Q: How can a small protein grip a site made largely of β-strands, where backbone groups need hydrogen-bond partners and oily side chains lie among charged ones? The target is an organic solvent tolerance-like N-terminal domain-containing protein from Opitutaceae, and the binder has 64 residues.

Target: MKFLLRLLPFLCALGLGAAEPASTRTPVSNFKLPTFTNEGHRSMLLQGTEALVGPDRVELTGMNLSIFTGDRRNLVETIILSPVAVADLETDVISGKDTVRFIRDDLEITGSDWRYDHRQKKVSIARQSRVVFQAQMPDLLK

Starting binder: QPEPAAFSFDLGRDPIFTPAEREAMRRFLEREGLARIDPNNNTLTFTLDPDQARRLQALLEAAR

This is the structural model for those sequences.
Amino acid sequence: MKFLLRLLPFLCALGLGAAEPASTRTPVSNFKLPTFTNEGHRSMLLQGTEALVGPDRVELTGMNLSIFTGDRRNLVETIILSPVAVADLETDVISGKDTVRFIRDDLEITGSDWRYDHRQKKVSIARQSRVVFQAQMPDLLK
Amino acid sequence: QPEPAAFSFDLGRDPIFTPAEREAMRRFLEREGLARIDPNNNTLTFTLDPDQARRLQALLEAAR
């Protein structure tokens, strides 16, 4: 009697999961995907606290994207942060509908509904753009 | 409801915005009544409609 009750919840969880289509996407914690230039220098480091990895795309939460100088210095030049993103591995395009924070030197740009094309080095932000120039003004005025 | 236009910039540039482009951006945003400038920081906050986005992009290209 009790053995059958234990099997019933187990079988329902396995046999009736409507999310079985997720079999083509692999969940990964602390996702990291580095890329390199043809010369062997660091190009990009795509990170997520969690990811769903498919054959040609990655869906990320807690995205941290590091863009490197692409030369012998191997230094981080730009950081792009977003709570939710999709990376297209075939095109090197990363995008999201939620917020983005772009950080480089003294410049910070934020907004939402965004796209980054790594091959073209182009960023587009569709909504609520905010631009901060941290080092440009204070010393010159006072 | 109008579709917002993308604000675009190029990471291949260094700096991303030159001093002339930053000044052109400031003047445009003031002219459009869009800039909310905190007196104690260098923050430009804006949301553009499609016509404003086109006009700002053209101004930035001209200031390069």

A: Every structure and binding effect described here is a prediction, with no measurement behind it. At the start, the binder's first strand pairs with target Val123 and Ile125, the following loop lies by target Arg104, and the third strand meets target Arg130 to Phe133. Each variant is compared with its parent, the best design so far.

Q: How does A6L with S8P look for binding?

A: Poor; predicted binding deteriorates sharply, and the parent stays. Binder Ala6 grazes the target from a loop, while Ser8, in the first strand, hydrogen-bonds to target Ser124. The variant cannot be placed reliably. Proline may distort the strand, but neither mutation is isolated.

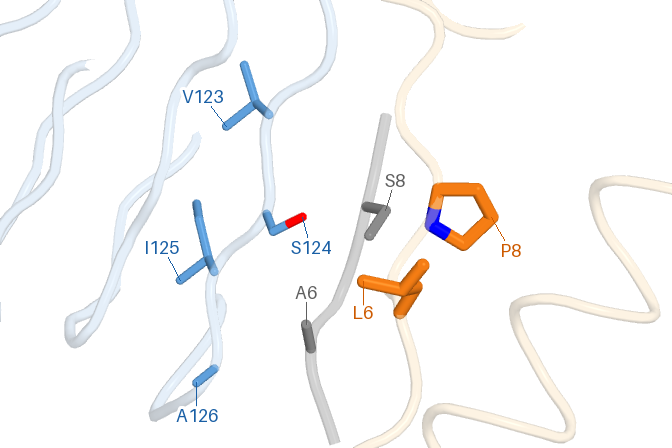
A6L and S8P laid onto the parent's pose by target Val123 to Ala126, with old side chains gray, new ones orange and target residues blue. Each close-up shows one of several predicted models, with close polar atoms joined by dashes; only those that persist from model to model count as bonds in the text.

Q: Does the binder bind better with D10S, N42S and F46Y?

A: No, it is predicted to bind worse. Ser10 in the first strand hydrogen-bonds to the backbone of target Lys121. In the third strand, Ser42 and Tyr46 gain backbone bonds to target Ala135 and Val131. Tyr46 also reaches target Phe133, which binder Leu44 loses. These mostly added contacts do not explain the decline.

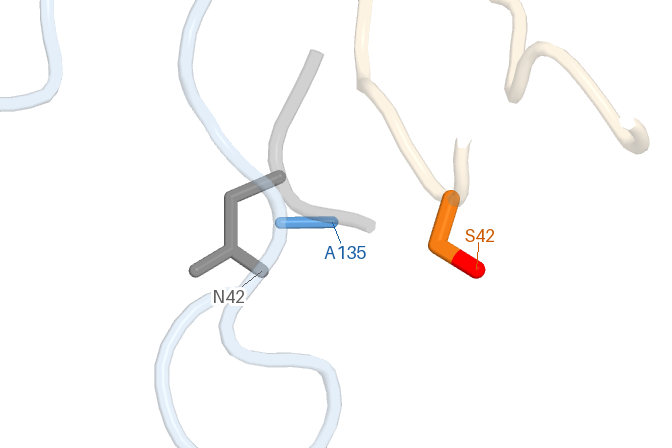
N42S by target Ala135, with the parent laid onto the new pose.

Q: How would you describe the impact of D10F with I16A?

A: Strongly negative, by prediction, with no dependable bound arrangement. Binder Asp10 has little contact, whereas loop residue Ile16 rests against target Arg104 and Leu107. Alanine may be too short to replace that packing, though D10F could also contribute.

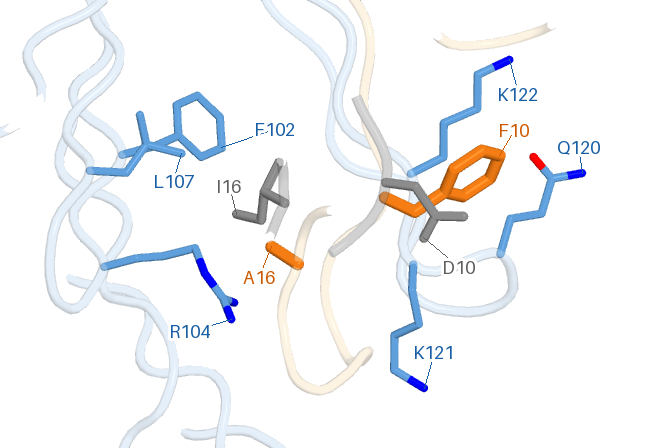
I16A and D10F with target Arg104, Leu107, Gln120 and Lys121.

Q: Do A5G, S8R and N42G impair binding?

A: No, they improve predicted binding, and this variant becomes the parent. Loop residue Gly5 only brushes target Ala126. Arg8 lies against target Ser124, replacing serine's hydrogen bond. Position 42 trades packing against target Met137 for a backbone bond to Ala135. Ser42 makes that bond too in a losing variant, so it guarantees nothing, and the credit cannot be divided.

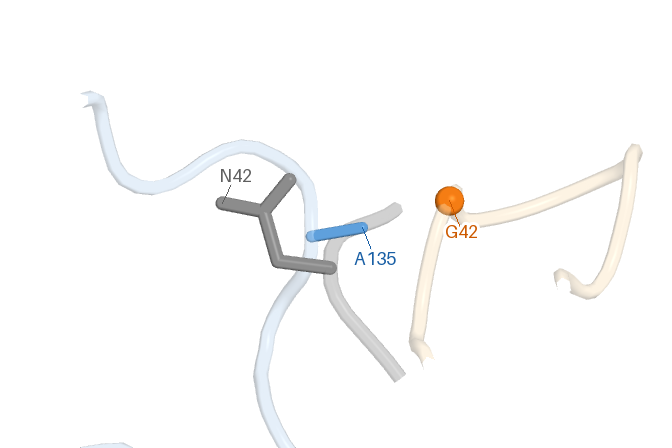
N42G by target Ala135, with the earlier binder laid onto the new pose.

Q: Does F17M make the association less stable?

A: Yes, far less stable in the model, so it is dropped. Phe17, in the loop after the binder's first strand, covers target Leu107 and Ile109; methionine merely skims target Phe133. Binder Phe9 also shifts, losing target Ile125 and gaining Leu107. A broad, rigid ring probably suits this oily patch better than a flexible chain.

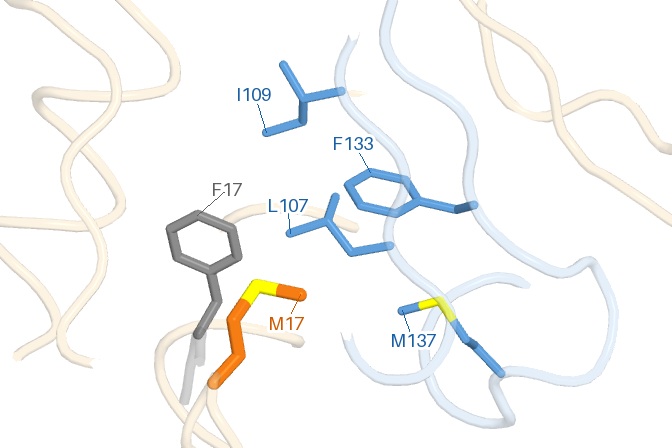
F17M with target Leu107, Ile109, Phe133 and Met137.

Q: Tag the E3D and L34I variant as better, worse or tie.

A: Better, by a large predicted margin, and it becomes the parent. Binder Glu3 sits near target Asp113, another negative charge, while the shorter Asp3 just grazes target Ala126. Reduced repulsion is plausible. Loop position 34 has no lasting target contact with either side chain, but an indirect contribution remains possible.

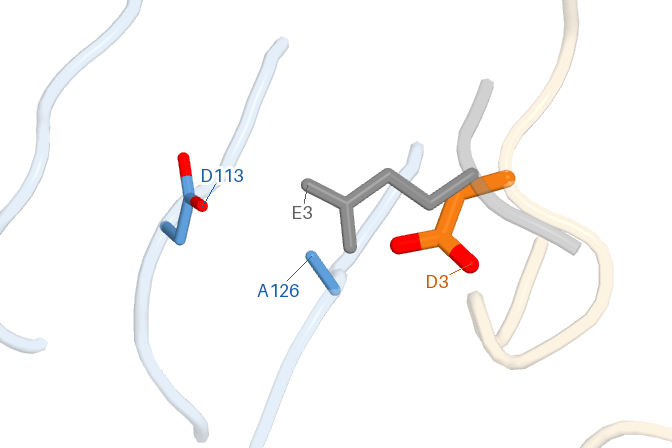
E3D with target Asp113 and Ala126.

Q: How do R8S, L11F and F17Y look for binding?

A: Poor; computed binding falls steeply. Binder Leu11, just past the first strand, nestles among target Thr78, Phe102, Tyr116 and Val123. Phenylalanine leaves Thr78 and Tyr116 and leans toward target Arg104 and Leu107. Tyr17 holds no stable contact, and binder Phe7 loses its packing, although Ser8 adds target Lys122. The new rings may unsettle the fit, but the blame cannot be assigned.

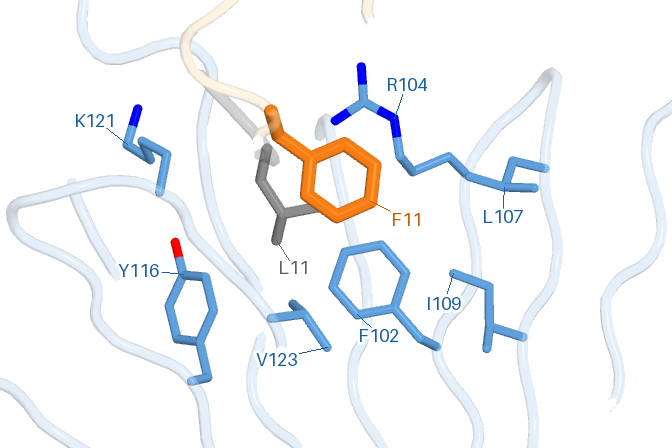
L11F among target Phe102, Arg104, Leu107, Tyr116 and Val123.

Q: Does the binder bind better with L11Q, R22I and T45N?

A: No, about the same in the prediction, so the parent stays. Gln11 keeps much of leucine's packing and hydrogen-bonds to target Glu77, Thr78 and Tyr116, suggesting that this pocket accepts a polar group given partners. Ile22, in the first helix, adds target Phe133 and Met137, and third-strand Asn45 hydrogen-bonds to target Arg130. Binder Phe7 loses target Val131; gains and costs may cancel.

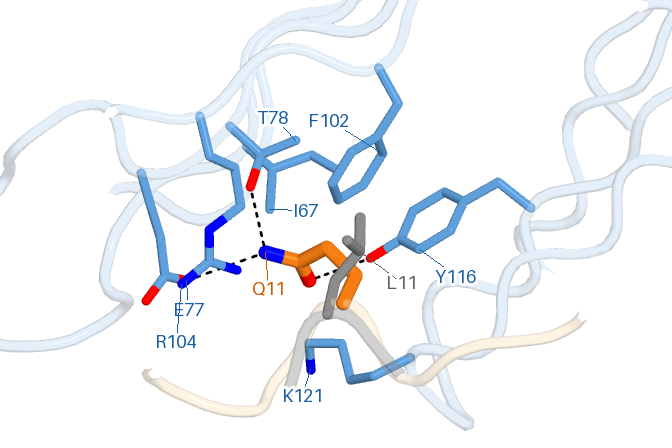
L11Q with target Glu77, Thr78, Phe102 and Tyr116.

Q: What is the impact of F7T, L11M and T45W?

A: Strongly negative, as modelled. Phe7, in the binder's first strand, lies across target Ile109, Ser129 and Val131. Threonine keeps the backbone bond to target Ile125 and hydrogen-bonds to Ser129, but gives up the packing. Met11 and Trp45 retain their predecessors' contacts, making the missing ring the likeliest cause, though an unproven one.

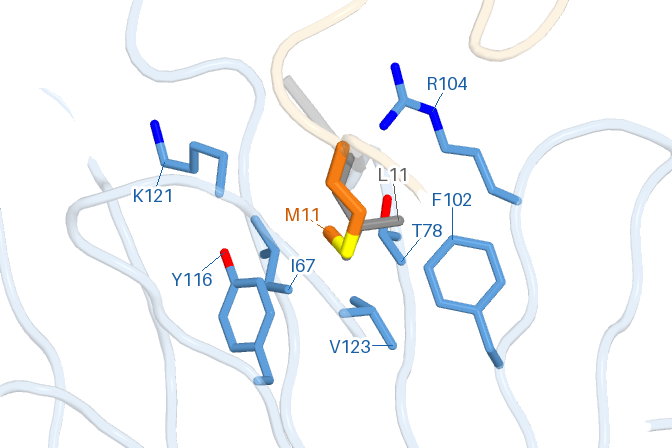
L11M with target Ile67, Thr78, Phe102, Tyr116 and Val123.

Q: Does Q57N impair binding?

A: No, it improves computed binding and is carried forward. Position 57, in the binder's second helix, has no persistent target contact before or after. Elsewhere, binder Ala6, Phe17 and Arg22 gain packing against target Ala126, Phe133 and Met137, respectively. The effect seems indirect, and the contacts do not reveal how it arises.

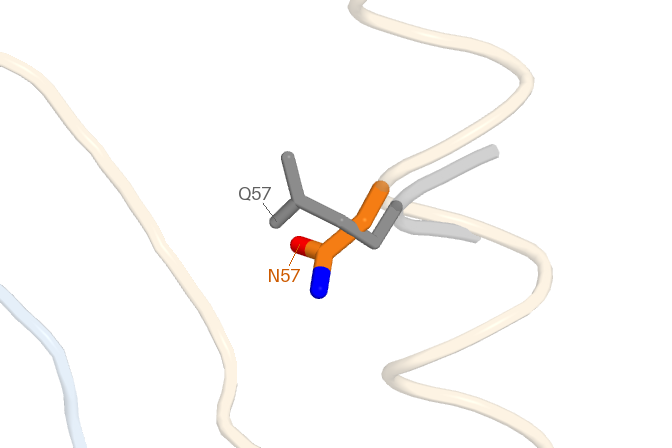
Q57N, with no target residue near enough to draw.

Q: Does A6I make the association less stable?

A: Yes, it is expected to be less stable. Binder Ala6 sits against target Ala126, and isoleucine keeps that contact while adding target Ser124. No lost contact explains the result; a bulky, branched side chain may fit awkwardly at the entrance to the strand.

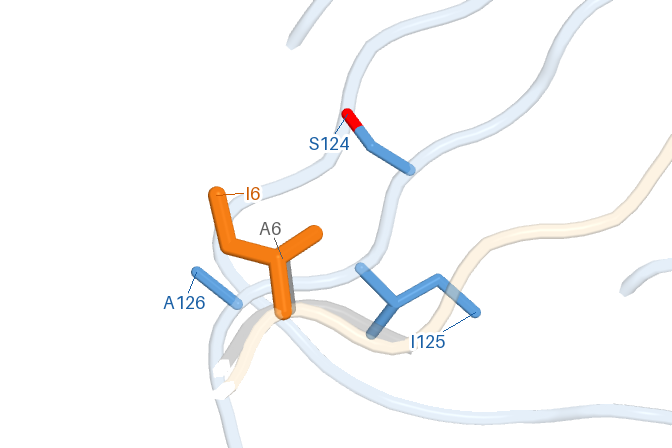
A6I with target Ser124, Ile125 and Ala126.

Q: Is F9E better, worse or a tie?

A: Worse, by a wide predicted margin, and no trustworthy pose emerges. Phe9, in the binder's first strand, sits among target Phe102, Ile109, Val123 and Ile125. Glutamate would remove the ring and put a charge among nonpolar side chains, where shedding its water is probably costly.

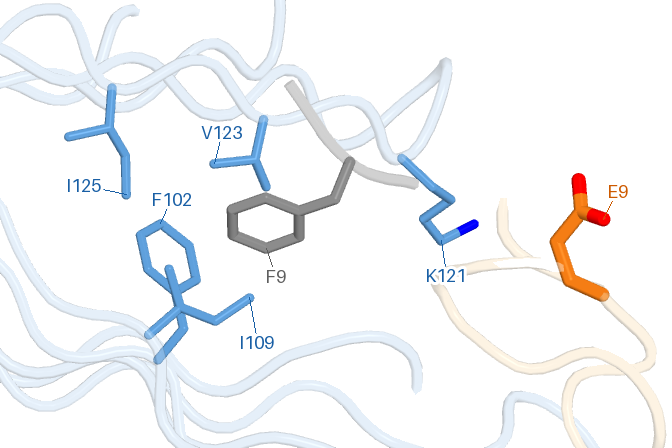
F9E laid onto the parent's pose, among target Phe102, Ile109, Val123 and Ile125.

Q: How does L11H look for binding?

A: Poor; modelled binding weakens. Histidine keeps the bonds from its backbone to target Arg104 and Lys121, but exchanges packing against target Thr78 and Val123 for Ile67 and Lys121. Binder Phe9 and Phe17 also lose contacts. It lacks glutamine's side-chain hydrogen bonds, and its rigid ring may displace its neighbours.

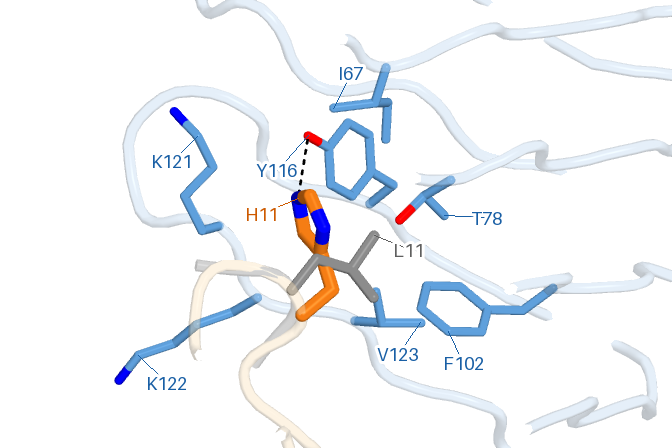
L11H with target Ile67, Thr78, Phe102, Tyr116 and Val123.

Q: Does the binder bind better with F9Y and R22Y?

A: No, far worse by prediction. Tyr9 loses target Ile125, binder Phe7 loses target Ile109, and binder Phe17 loses target Leu107 and Ile109. Tyr22 adds target Phe133. The hydroxyl at position 9 may be unwelcome in that nonpolar cluster, although the two mutations are not separated.

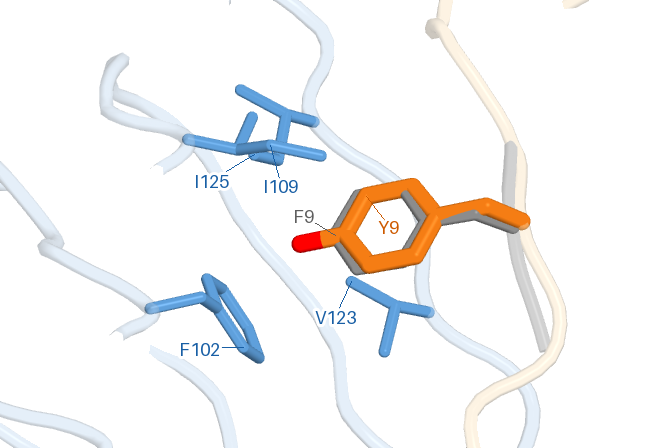
F9Y among target Phe102, Ile109, Val123 and Ile125.

Q: How would you describe the impact of D10S, D14T and L44F?

A: Negative, the prediction suggests. Ser10 hydrogen-bonds to target Lys121, and loop residue Thr14 replaces a like-charge encounter with hydrogen bonds to target Glu77 and Arg104. However, third-strand Phe44 loses leucine's contact with target Leu140, and binder Arg22, Arg26 and Ile37 release target Met137, Leu140 and Leu141. Those losses may outweigh the polar gains.

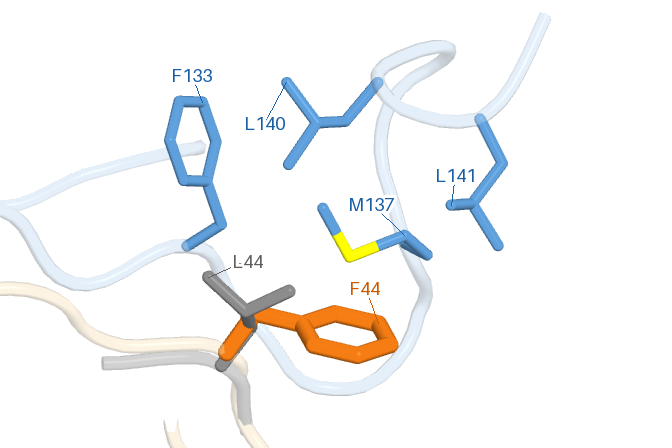
L44F with target Phe133, Met137, Leu140 and Leu141.

Q: Do R8N and F9H impair binding?

A: Yes, predicted binding is severely impaired. Asn8 hydrogen-bonds to target Ser124. His9 keeps the backbone bond to target Val123 but none of phenylalanine's packing, and binder Phe7, Leu11 and Ile16 also lose contacts. Histidine is plausibly too small and polar here, though R8N may share responsibility.

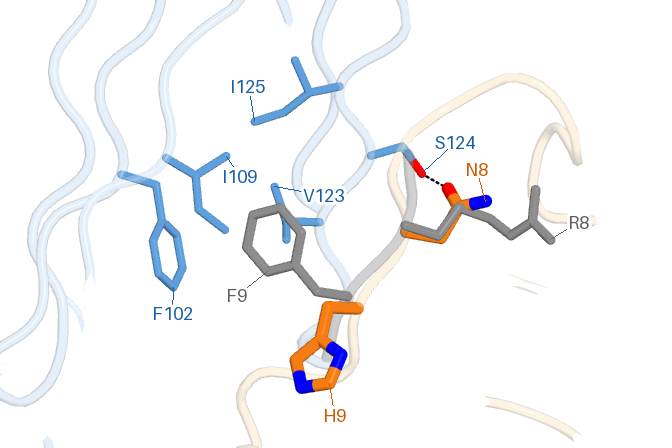
F9H and R8N with target Phe102, Ile109, Val123, Ser124 and Ile125.

Q: Do F7H, F9Y and F17M make the association less stable?

A: Yes, much less stable as computed, with no credible placement on the target. In the parent, these phenylalanines converge on target Ile109. Changing them together probably dismantles a shared hydrophobic core.

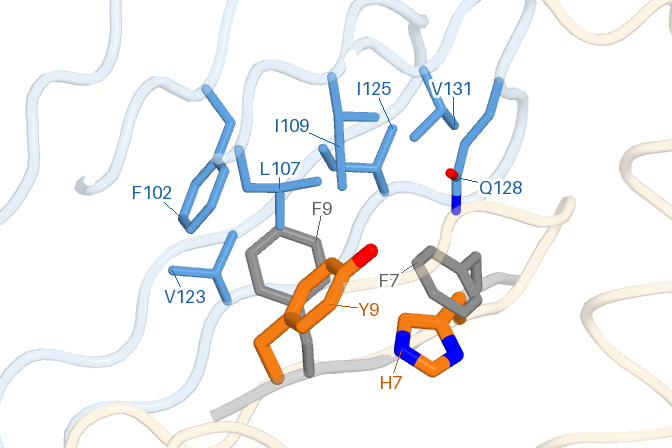
F9Y and F7H with target Phe102, Ile109, Ile125 and Val131.

Q: Which design comes out best overall?

A: The one carrying E3D, A5G, S8R, L34I, N42G and Q57N. It is predicted to bind far better than the starting binder, with a confidently modelled interface.

Final binder: QPDPGAFRFDLGRDPIFTPAEREAMRRFLEREGIARIDPNNGTLTFTLDPDQARRLNALLEAAR

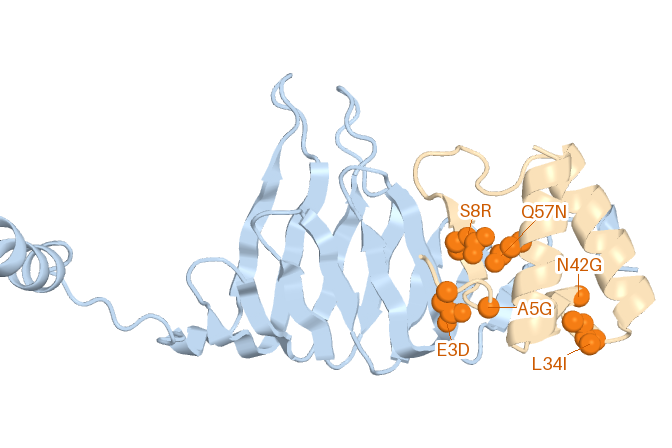
The final complex, with the target pale blue, the binder pale orange and side chains that differ from the start as orange spheres.

Q: What does this target want from a binder?

A: The predictions favor strand pairing backed by hydrophobic packing. Binder positions 7, 9 and 11 make backbone bonds to target Ile125, Val123 and Lys121, while 44, 46 and 48 pair with target Phe133, Val131 and Ser129. Phenylalanine is preferred at binder positions 7, 9 and 17, around target Ile109, with single mutations supporting this at 9 and 17. Leucine suits position 11, where a hydrogen-bonded glutamine also appears tolerable. Ile16 and Leu44 look worth keeping, on evidence from combined mutations only.

At the binder's edges, the predictions favor Asp3 with Ile34, the combination of Gly5, Arg8 and Gly42, and Asn57. They argue against bulk at 6, charge or polar rings at 9, rings at 11, methionine at 17 and probably proline in the first strand. Extra hydrogen bonds are not expected to make up for lost hydrophobic packing.